The target is the TrmE-type G domain of the tRNA modification GTPase MnmE from Wolinella succinogenes.

Target sequence: GYKLAIIGRPNVGKSSLLNALLLWERAIVSDIPGTTRDTIEESLHLGNHWVRIVDTAGIREAQDAIEKIGIERTLLALKESDMVLALFDSSQSLSPEDEQIKELLRAHQENRRILVLFNKSDLSRELQDSELESYPHRYISAKEGGVEELLSLLASWLD

Starting minibinder sequence: PEGVEIEYDEEKNRFTAPFRDDRGRRWVLLYRPKKASIDSEAELEADKAEIRELIESFLEYLRQ

Co-folded model of the target and the binder:
């Protein structure tokens, strides 16, 4: 089966995006009693394929993170995945942590498909970066829009 | 499969279906119908049938 990574610095909206994807489509989640949250597996049914979301525990932990990106953990998720959703906050200029994400994408874009997502697009669009805009990209908002189109795009990549 | 209890939350327009795989691991299918509301028993049973097919598909995926 295919694997999907969601990456980005803390507080860019990774956990919110994960929740929106699971609630919008057909998803299977696990809860294995007596284990840590890092053993929880979440999968989406896209087209006729099951797609496992890599390191969902890390995505949910990042919602509570104190400003530091887990670069090694991000790299592992990126290397494991067939598809990558790279999130950036469109309402803010790039941070040093965002620049680290850009470097990982640049170094590891072979053998996987990368979609850049500019989140919080219902606010001001302060982020402007020609390198990020050179990837396939979409503007999304936590409130609405883009999730159905995003899922359709991802499904088309599995054909 | 047939023994799976499928619950429908009418207010949220969402099905949930807990099930176990062959190794005893616990899973929950979350399913949003394509229609904004379910208006008949036939529509309800059609969605439940699709849910059971999705669960079987997932179980086969796990066996590979």
């Amino acid at each position: 089966g295919y694997k999907l990574a969601i990456i980005g610095r803390p507080n860019v909206g990774k956990s919110s995006l994960l929740n929106a994807l699971l609630l919008w489509e057909r998803a299977i989640v696990s809860d294995i009693p007596g284990t840590t949250r890092d053993t929880i597996e979440e999968s989406l049914h896209l087209g006729n394929h099951w797609v496992r979301i890599v390191d969902t525990a890390g995505i949910r932990e990042a919602q509570d993170a104190i400003e530091k990106i887990g670069i090694e953990r991000t790299l592992l998720a990126l290397k494991e995945s067939d598809m990558v959703l790279a999130l950036f906050d469109s309402s803010q200029s790039l941070s040093p942590e965002d620049e680290q994400i850009k470097e990982l994408l640049r170094a590891h874009q072979e053998n996987r498909r990368i979609l850049v997502l500019f989140n919080k697009s219902d606010l001001s669009r302060e982020l402007q970066d020609s390198e990020l805009e050179s990837y396939p990209h979409r503007y999304i908002s936590a409130k609405e829009g883009g999730v159905e189109e995003l899922l359709s795009l991802l499904a088309s990549w599995l054909d | 499969p047939e023994g799976v209890e499928i619950e429908y939350d009418e207010e949220k327009n969402r099905f949930t279906a807990p099930f176990r795989d062959d190794r005893g691991r616990r899973w929950v299918l979350l399913y949003r119908p394509k229609k904004a509301s379910i208006d008949s028993e036939a529509e309800l049973e059609a969605d439940k049938a699709e849910i059971r097919e999705l669960i079987e598909s997932f179980l086969e995926y796990l066996r590979q």

All structures and effects described here are computed predictions, judged at the binding interface, rather than measurements.

What do the binder replacements Arg26→Lys, Leu29→Val and Phe58→Leu do to predicted binding?

Result: They impair it greatly, and the starting design remains the parent. Leu29 and Phe58 both rest against the target's Ile28, and Phe58 also meets its Trp50. The mutant cannot be placed reliably, perhaps because smaller side chains cover this hydrophobic patch poorly.

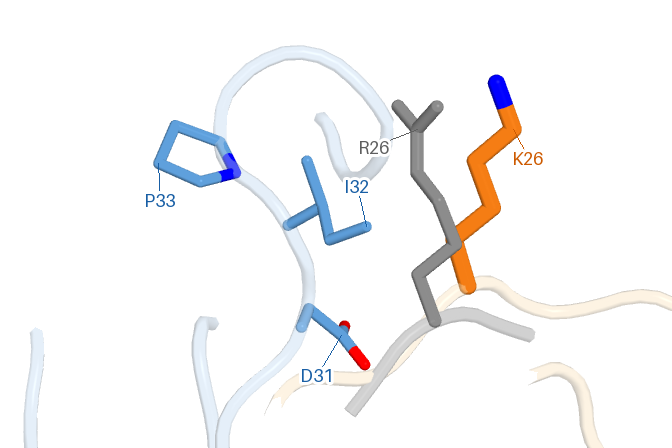
Arg26→Lys near the target's Asp31, Ile32 and Pro33, with the old side chain gray, the new one orange and target residues blue. The close-ups each come from a single predicted structure, whose polar contacts are dashed; a bond that most other predictions lack is treated as absent in the text.

How do Arg26→Ile, Tyr31→His and Phe58→Leu alter the modelled interaction?

Result: It is diminished, and the parent stays. The binder's Tyr31 lies against the target's Arg26 and hydrogen-bonds to it, which a shorter histidine may not manage. The mutant's position is uncertain, so no single replacement can be blamed.

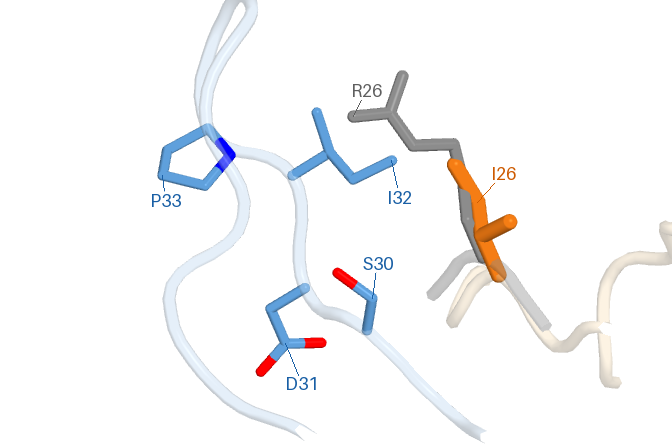
Arg26→Ile beside the target's Ser30, Asp31, Ile32 and Pro33.

Relative to the parent, is the Leu29→Arg, Lys34→Leu mutant predicted to bind more tightly or more loosely?

Result: Far more loosely, so it is dropped. Removing Lys34 takes a positive charge away from the target's Arg26, but Arg29 puts one where leucine meets the target's hydrophobic Ile28. That is plausibly the costlier change, though no dependable complex emerges.

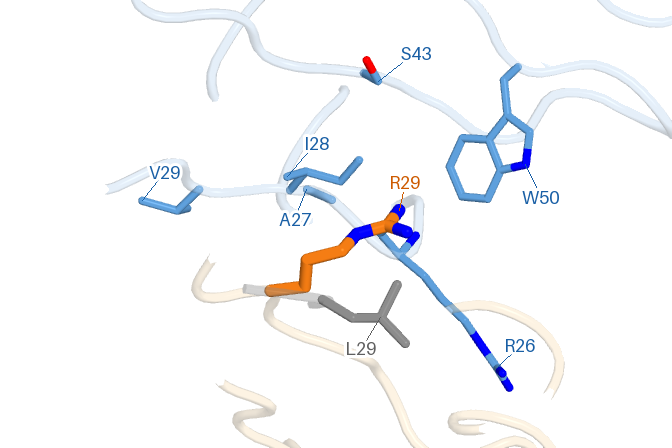
Leu29→Arg among the target's Arg26, Ile28, Val29 and Trp50.

Would the Trp27→Arg mutant be expected to bind more weakly than the parent, or more strongly?

Result: Much more strongly, most likely, and it becomes the parent. On the binder's third strand, Trp27 touches the target's Ile28, Val29, Ser30 and Glu41. Arginine keeps only Ile28, while the binder's Arg25 gains a contact with Ile40. These contacts do not explain the gain, although a positive charge may suit the nearby acidic Asp31 and Glu41.

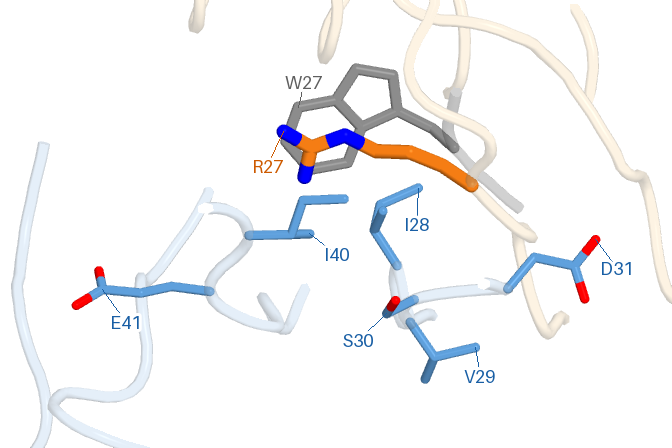
Trp27→Arg with the target's Ile28, Val29, Asp31 and Glu41.

What does Phe58→Ile do to predicted binding?

Result: It impairs it, and Phe58 stays. From the binder's helix, isoleucine still reaches the target's Ile28 and Trp50, but its neighbours rearrange. The binder's Phe19 and Leu29 lose Ile28 and its Leu54 loses His45, while its Tyr61 gains Ile28 and Ser43. A short, branched side chain may fit this cluster less well.

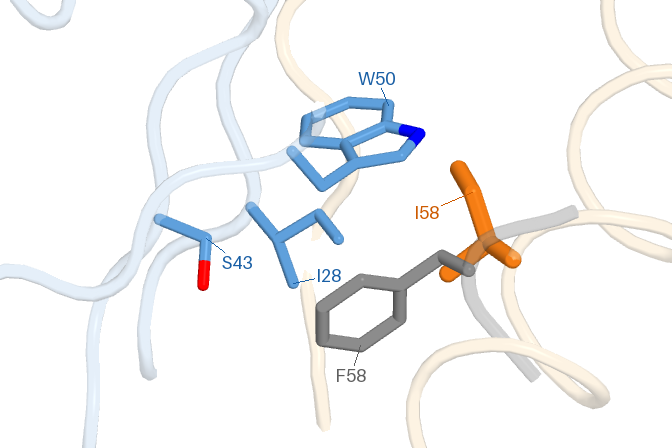
Phe58→Ile next to the target's Ile28, Ser43 and Trp50.

How do Arg25→Gln, Leu30→Phe and Leu54→Pro change the modelled interaction?

Result: It is sharply diminished, and none is kept. In the parent, Leu30 pairs its backbone with the target's Ala27, and Leu54 sits against the target's Arg26, His45 and Trp50. Proline at 54 could distort the helix, but the mutant has no trustworthy placement to show this.

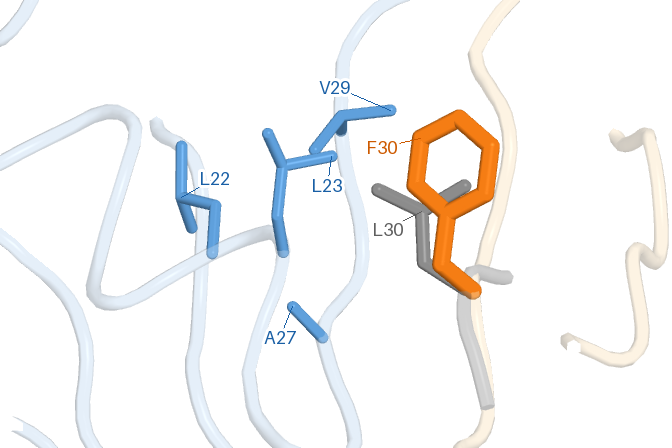
Leu30→Phe, laid onto the parent's pose, near the target's Leu22, Leu23, Ala27 and Val29.

Is the Tyr31→Ser, Phe58→Met mutant a tighter or a looser predicted binder than the parent?

Result: Tighter, and it is the new parent. Tyr31 leans on the target's Arg26, whereas the small serine hydrogen-bonds to that residue's backbone and touches Ala27. Met58 keeps the target's Trp50 and trades Ile28 for Val29. The binder's Phe19 also moves to Val29, and its Arg25 gains a salt bridge to Asp31. The interface seems to resettle, with the credit inseparable between the two replacements.

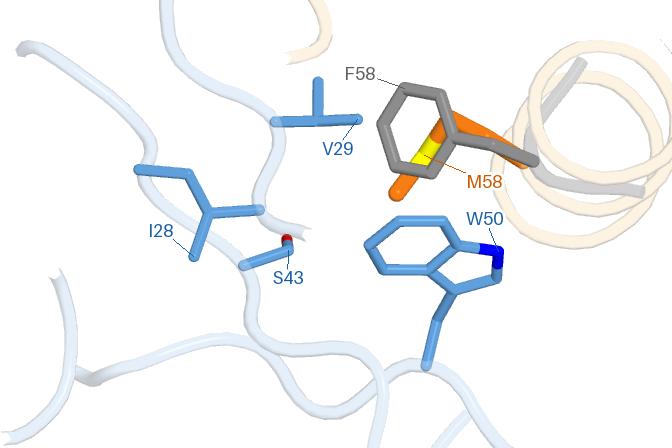
Phe58→Met with the target's Ile28, Val29, Ser43 and Trp50.

Should Arg27→Asp with Met58→Ile weaken or strengthen predicted binding?

Result: It weakens it greatly, so the parent stands. Arg27 now forms salt bridges with the target's Asp31 and Glu41, which would be expected to repel an aspartate. Ile58 may add to the cost, as it fared poorly alone. The mutant finds no convincing position.

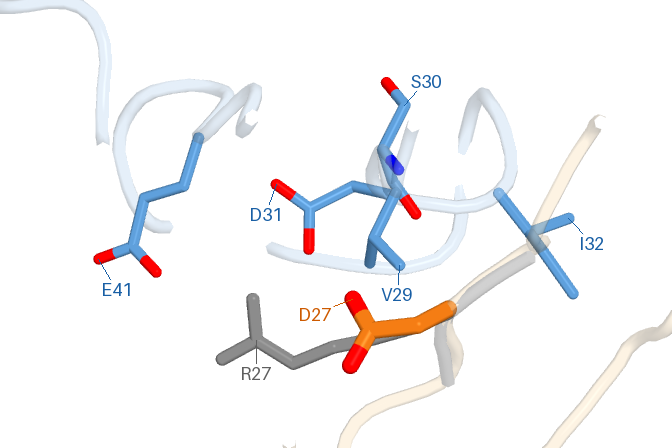
Arg27→Asp, laid onto the parent's pose, near the target's Val29, Asp31 and Glu41.

What is the predicted effect of Arg25→Asn and Tyr61→Phe on binding?

Result: They impair it and are discarded. Arg25 bridges to the target's Asp31, Asp38 and Glu41, whereas the short, neutral asparagine only grazes Thr36 and Arg37. The binder's Arg27 also loses Glu41. Phe61 still meets the target's Gly1 and Trp50, but lacks tyrosine's hydrogen bond to the Tyr2 backbone.

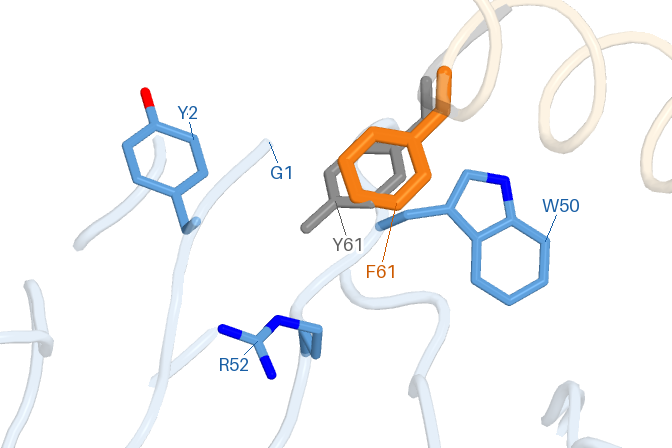
Tyr61→Phe beside the target's Gly1, Tyr2, Trp50 and Arg52.

How do Glu7→Arg, Glu50→Tyr and Ser57→Asp affect the computed interaction?

Result: It is enhanced, and all three carry forward. Tyr50 lies against the target's Arg26, and the salt bridge Glu50 made there passes to the binder's Asp47. That arginine thus has both an aromatic and an acidic partner, a plausible source of the gain. Asp57 gives up serine's hydrogen bond to the target's Trp50, though the binder's Leu54 backbone gains one. Position 7 makes no lasting contact either way.

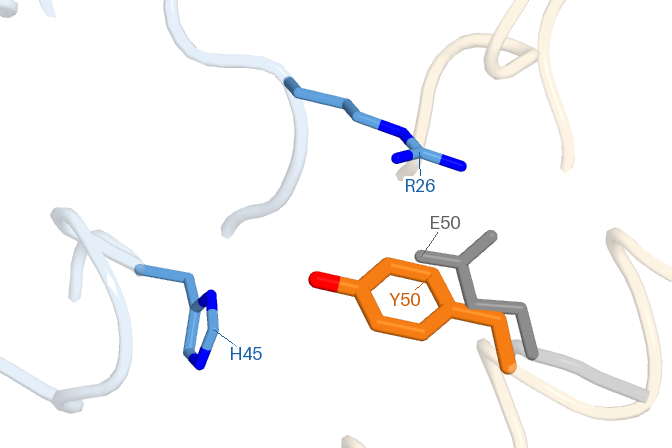
Glu50→Tyr with the target's Arg26 and His45.

Against this parent, does the Arg27→Lys, Val28→Leu, Tyr61→Asn mutant model as tighter or looser?

Result: Looser, and it is set aside. Lys27 preserves both salt bridges, and Leu28 keeps valine's contacts with the target's Ser30 and Ile32. Asn61 hydrogen-bonds to the target's Gly1 backbone but loses the ring's contacts with Trp50 and Arg52, and the binder's Arg25 loses its bridge to Asp38. These losses probably matter most.

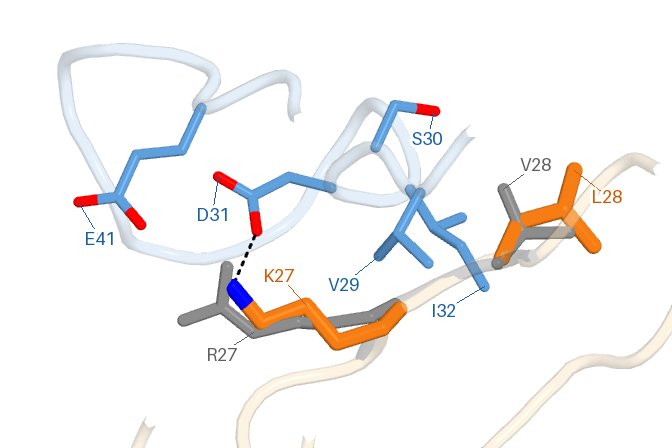
Arg27→Lys and Val28→Leu along the target's Val29, Ser30, Asp31, Ile32 and Glu41.

Would Arg26→His, Lys34→Asn and Leu54→Ile be expected to make binding weaker or stronger?

Result: Weaker, most likely, so the parent is retained. His26 still meets the target's Ile32 and Thr35, Ile54 still meets its His45 and Trp50, and Asn34 adds a hydrogen bond to its Arg26. The binder's Arg25 loses Thr36 and its Tyr61 loses Arg52, but such small changes do not clearly explain the decline.

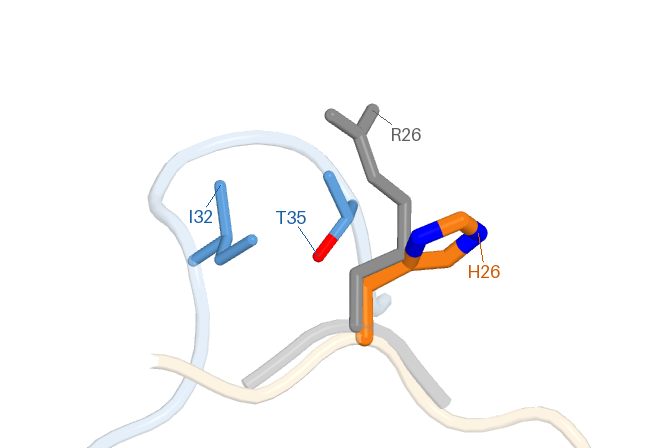
Arg26→His beside the target's Ile32 and Thr35.

What do Arg25→Met, Arg27→Gln and Tyr61→Lys mean for predicted binding?

Result: They impair it severely and are not kept. Neutral Met25 and Gln27 lose the salt bridges and settle against the target's Ile32, while Lys61 only brushes its Asn48 and Trp50. The binder shifts, bringing its Arg23 to Asp31 and pulling its Arg26 off Ile32 and Thr35. One substitute arginine apparently cannot make up for these losses.

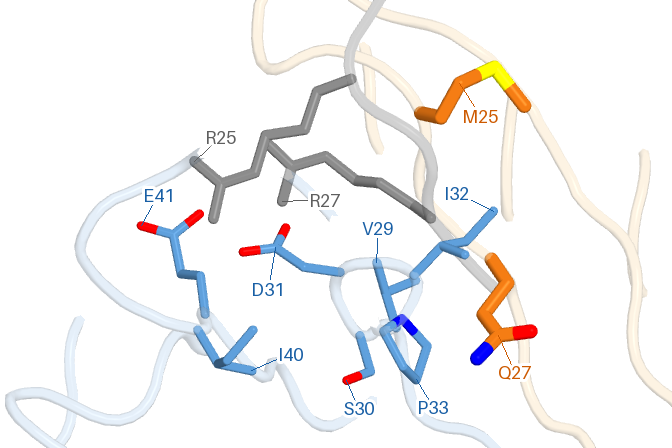
Arg25→Met and Arg27→Gln near the target's Asp31, Ile32 and Glu41.

How does the modelled interaction respond to Arg25→Phe, Val28→Pro and Arg32→Thr?

Result: It is greatly diminished, leaving the parent in place. Phenylalanine cannot form Arg25's salt bridges, and proline lacks the backbone NH for pairing at the target's Ser30. Threonine is probably too short for Arg32's hydrogen bonds to the target's Leu23 and Trp24 backbone. These are inferences, since the mutant's placement is unresolved.

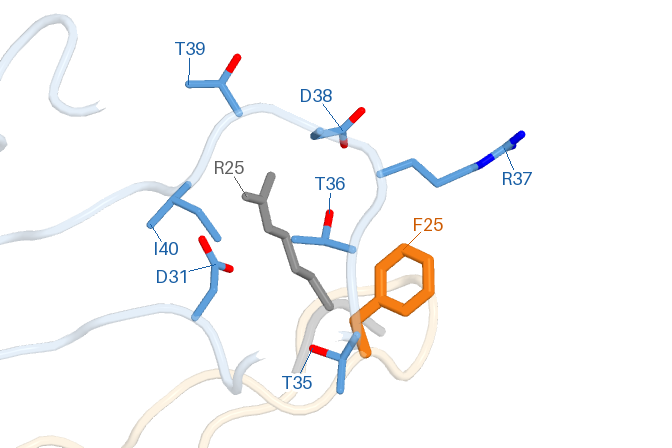
Arg25→Phe, laid onto the parent's pose, near the target's Asp31, Thr36, Asp38 and Thr39.

Is predicted binding tighter or looser with Val28→Arg, Tyr50→Phe and Tyr61→Val?

Result: Far looser, and the mutant is dropped. Arg28 puts a charge where valine touches the target's Ile32, Phe50 removes a hydroxyl beside the target's Arg26, and Val61 removes the ring that meets its Trp50. With no reliable complex, their shares are unknown.

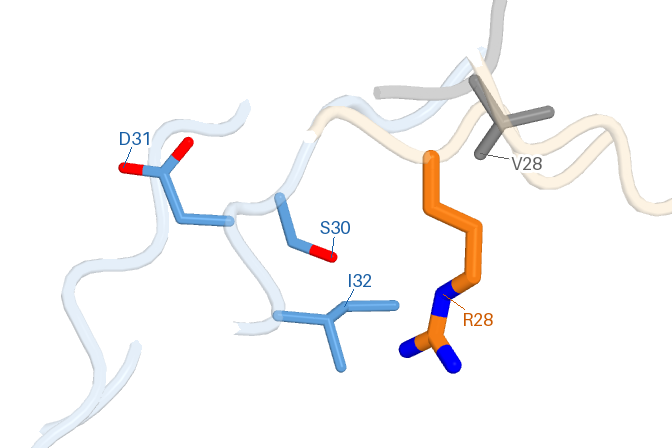
Val28→Arg by the target's Ser30, Asp31 and Ile32.

Would the Arg27→Met, Val28→Gln, Ser31→Glu mutant be predicted to bind more weakly or more strongly?

Result: Much more weakly, so nothing carries forward. Methionine cannot bridge to the target's Asp31 and Glu41, glutamine brings a polar group to its Ile32, and glutamate may crowd serine's place by its Ala27. How this mutant sits on the target remains uncertain.

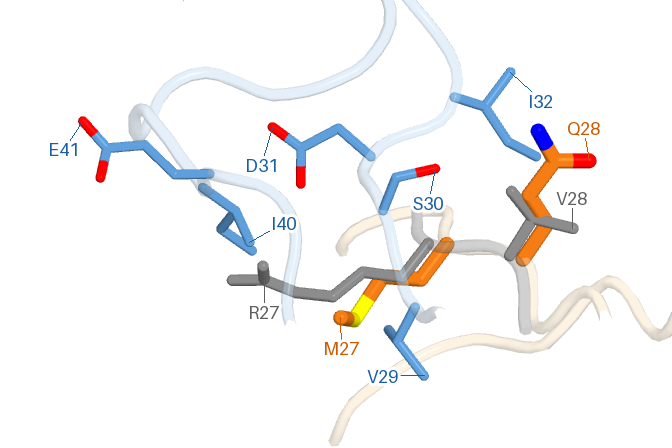
Arg27→Met and Val28→Gln near the target's Asp31, Ile32 and Glu41.

What do Leu29→Ile and Asp47→Gly do to computed binding?

Result: They impair it greatly, and the parent holds. Ile29 keeps leucine's contacts with the target's Val29 and Trp50. Gly47 loses the salt bridge to the target's Arg26, which now has the like charge of the binder's Lys34 close by. That loss is the likelier cause, and glycine may also loosen the helix.

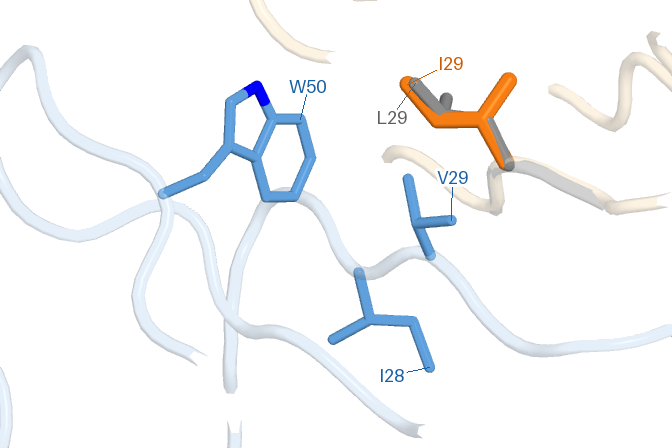
Leu29→Ile with the target's Ile28, Val29 and Trp50.

The best design overall carries Glu7→Arg, Trp27→Arg, Tyr31→Ser, Glu50→Tyr, Ser57→Asp and Phe58→Met. It has a confidently modelled interface and is predicted to bind far better than the start.

Final sequence: PEGVEIRYDEEKNRFTAPFRDDRGRRRVLLSRPKKASIDSEAELEADKAYIRELIEDMLEYLRQ

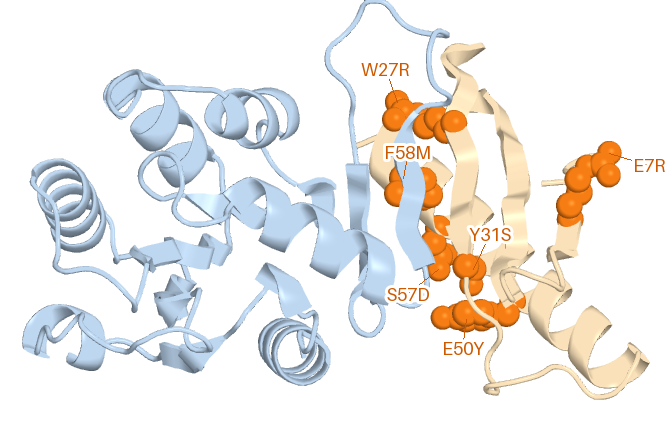
The whole final complex, with the target pale blue, the binder pale orange and side chains that differ from the start as orange spheres.

The predictions favor a binder strand that pairs its backbone with the target from Arg26 to Ile32, with a hydrophobic side chain at binder position 28 and a small serine at 31. They favor arginines at binder positions 25 and 27, facing the target's Asp31, Asp38 and Glu41, and the binder's Asp47 and Tyr50 around the target's Arg26, with its Arg32 bonding to the backbone alongside. The binder's Phe19, Leu29, Leu54, Met58 and Tyr61 cover the hydrophobic surface around the target's Val29 and Trp50.

They disfavor isoleucine at binder position 58. On the evidence of combined replacements only, they also disfavor neutral or acidic residues at 25 and 27, charge at 28 or 29, loss of Asp47 or Tyr61, and proline in the pairing strand or the helix.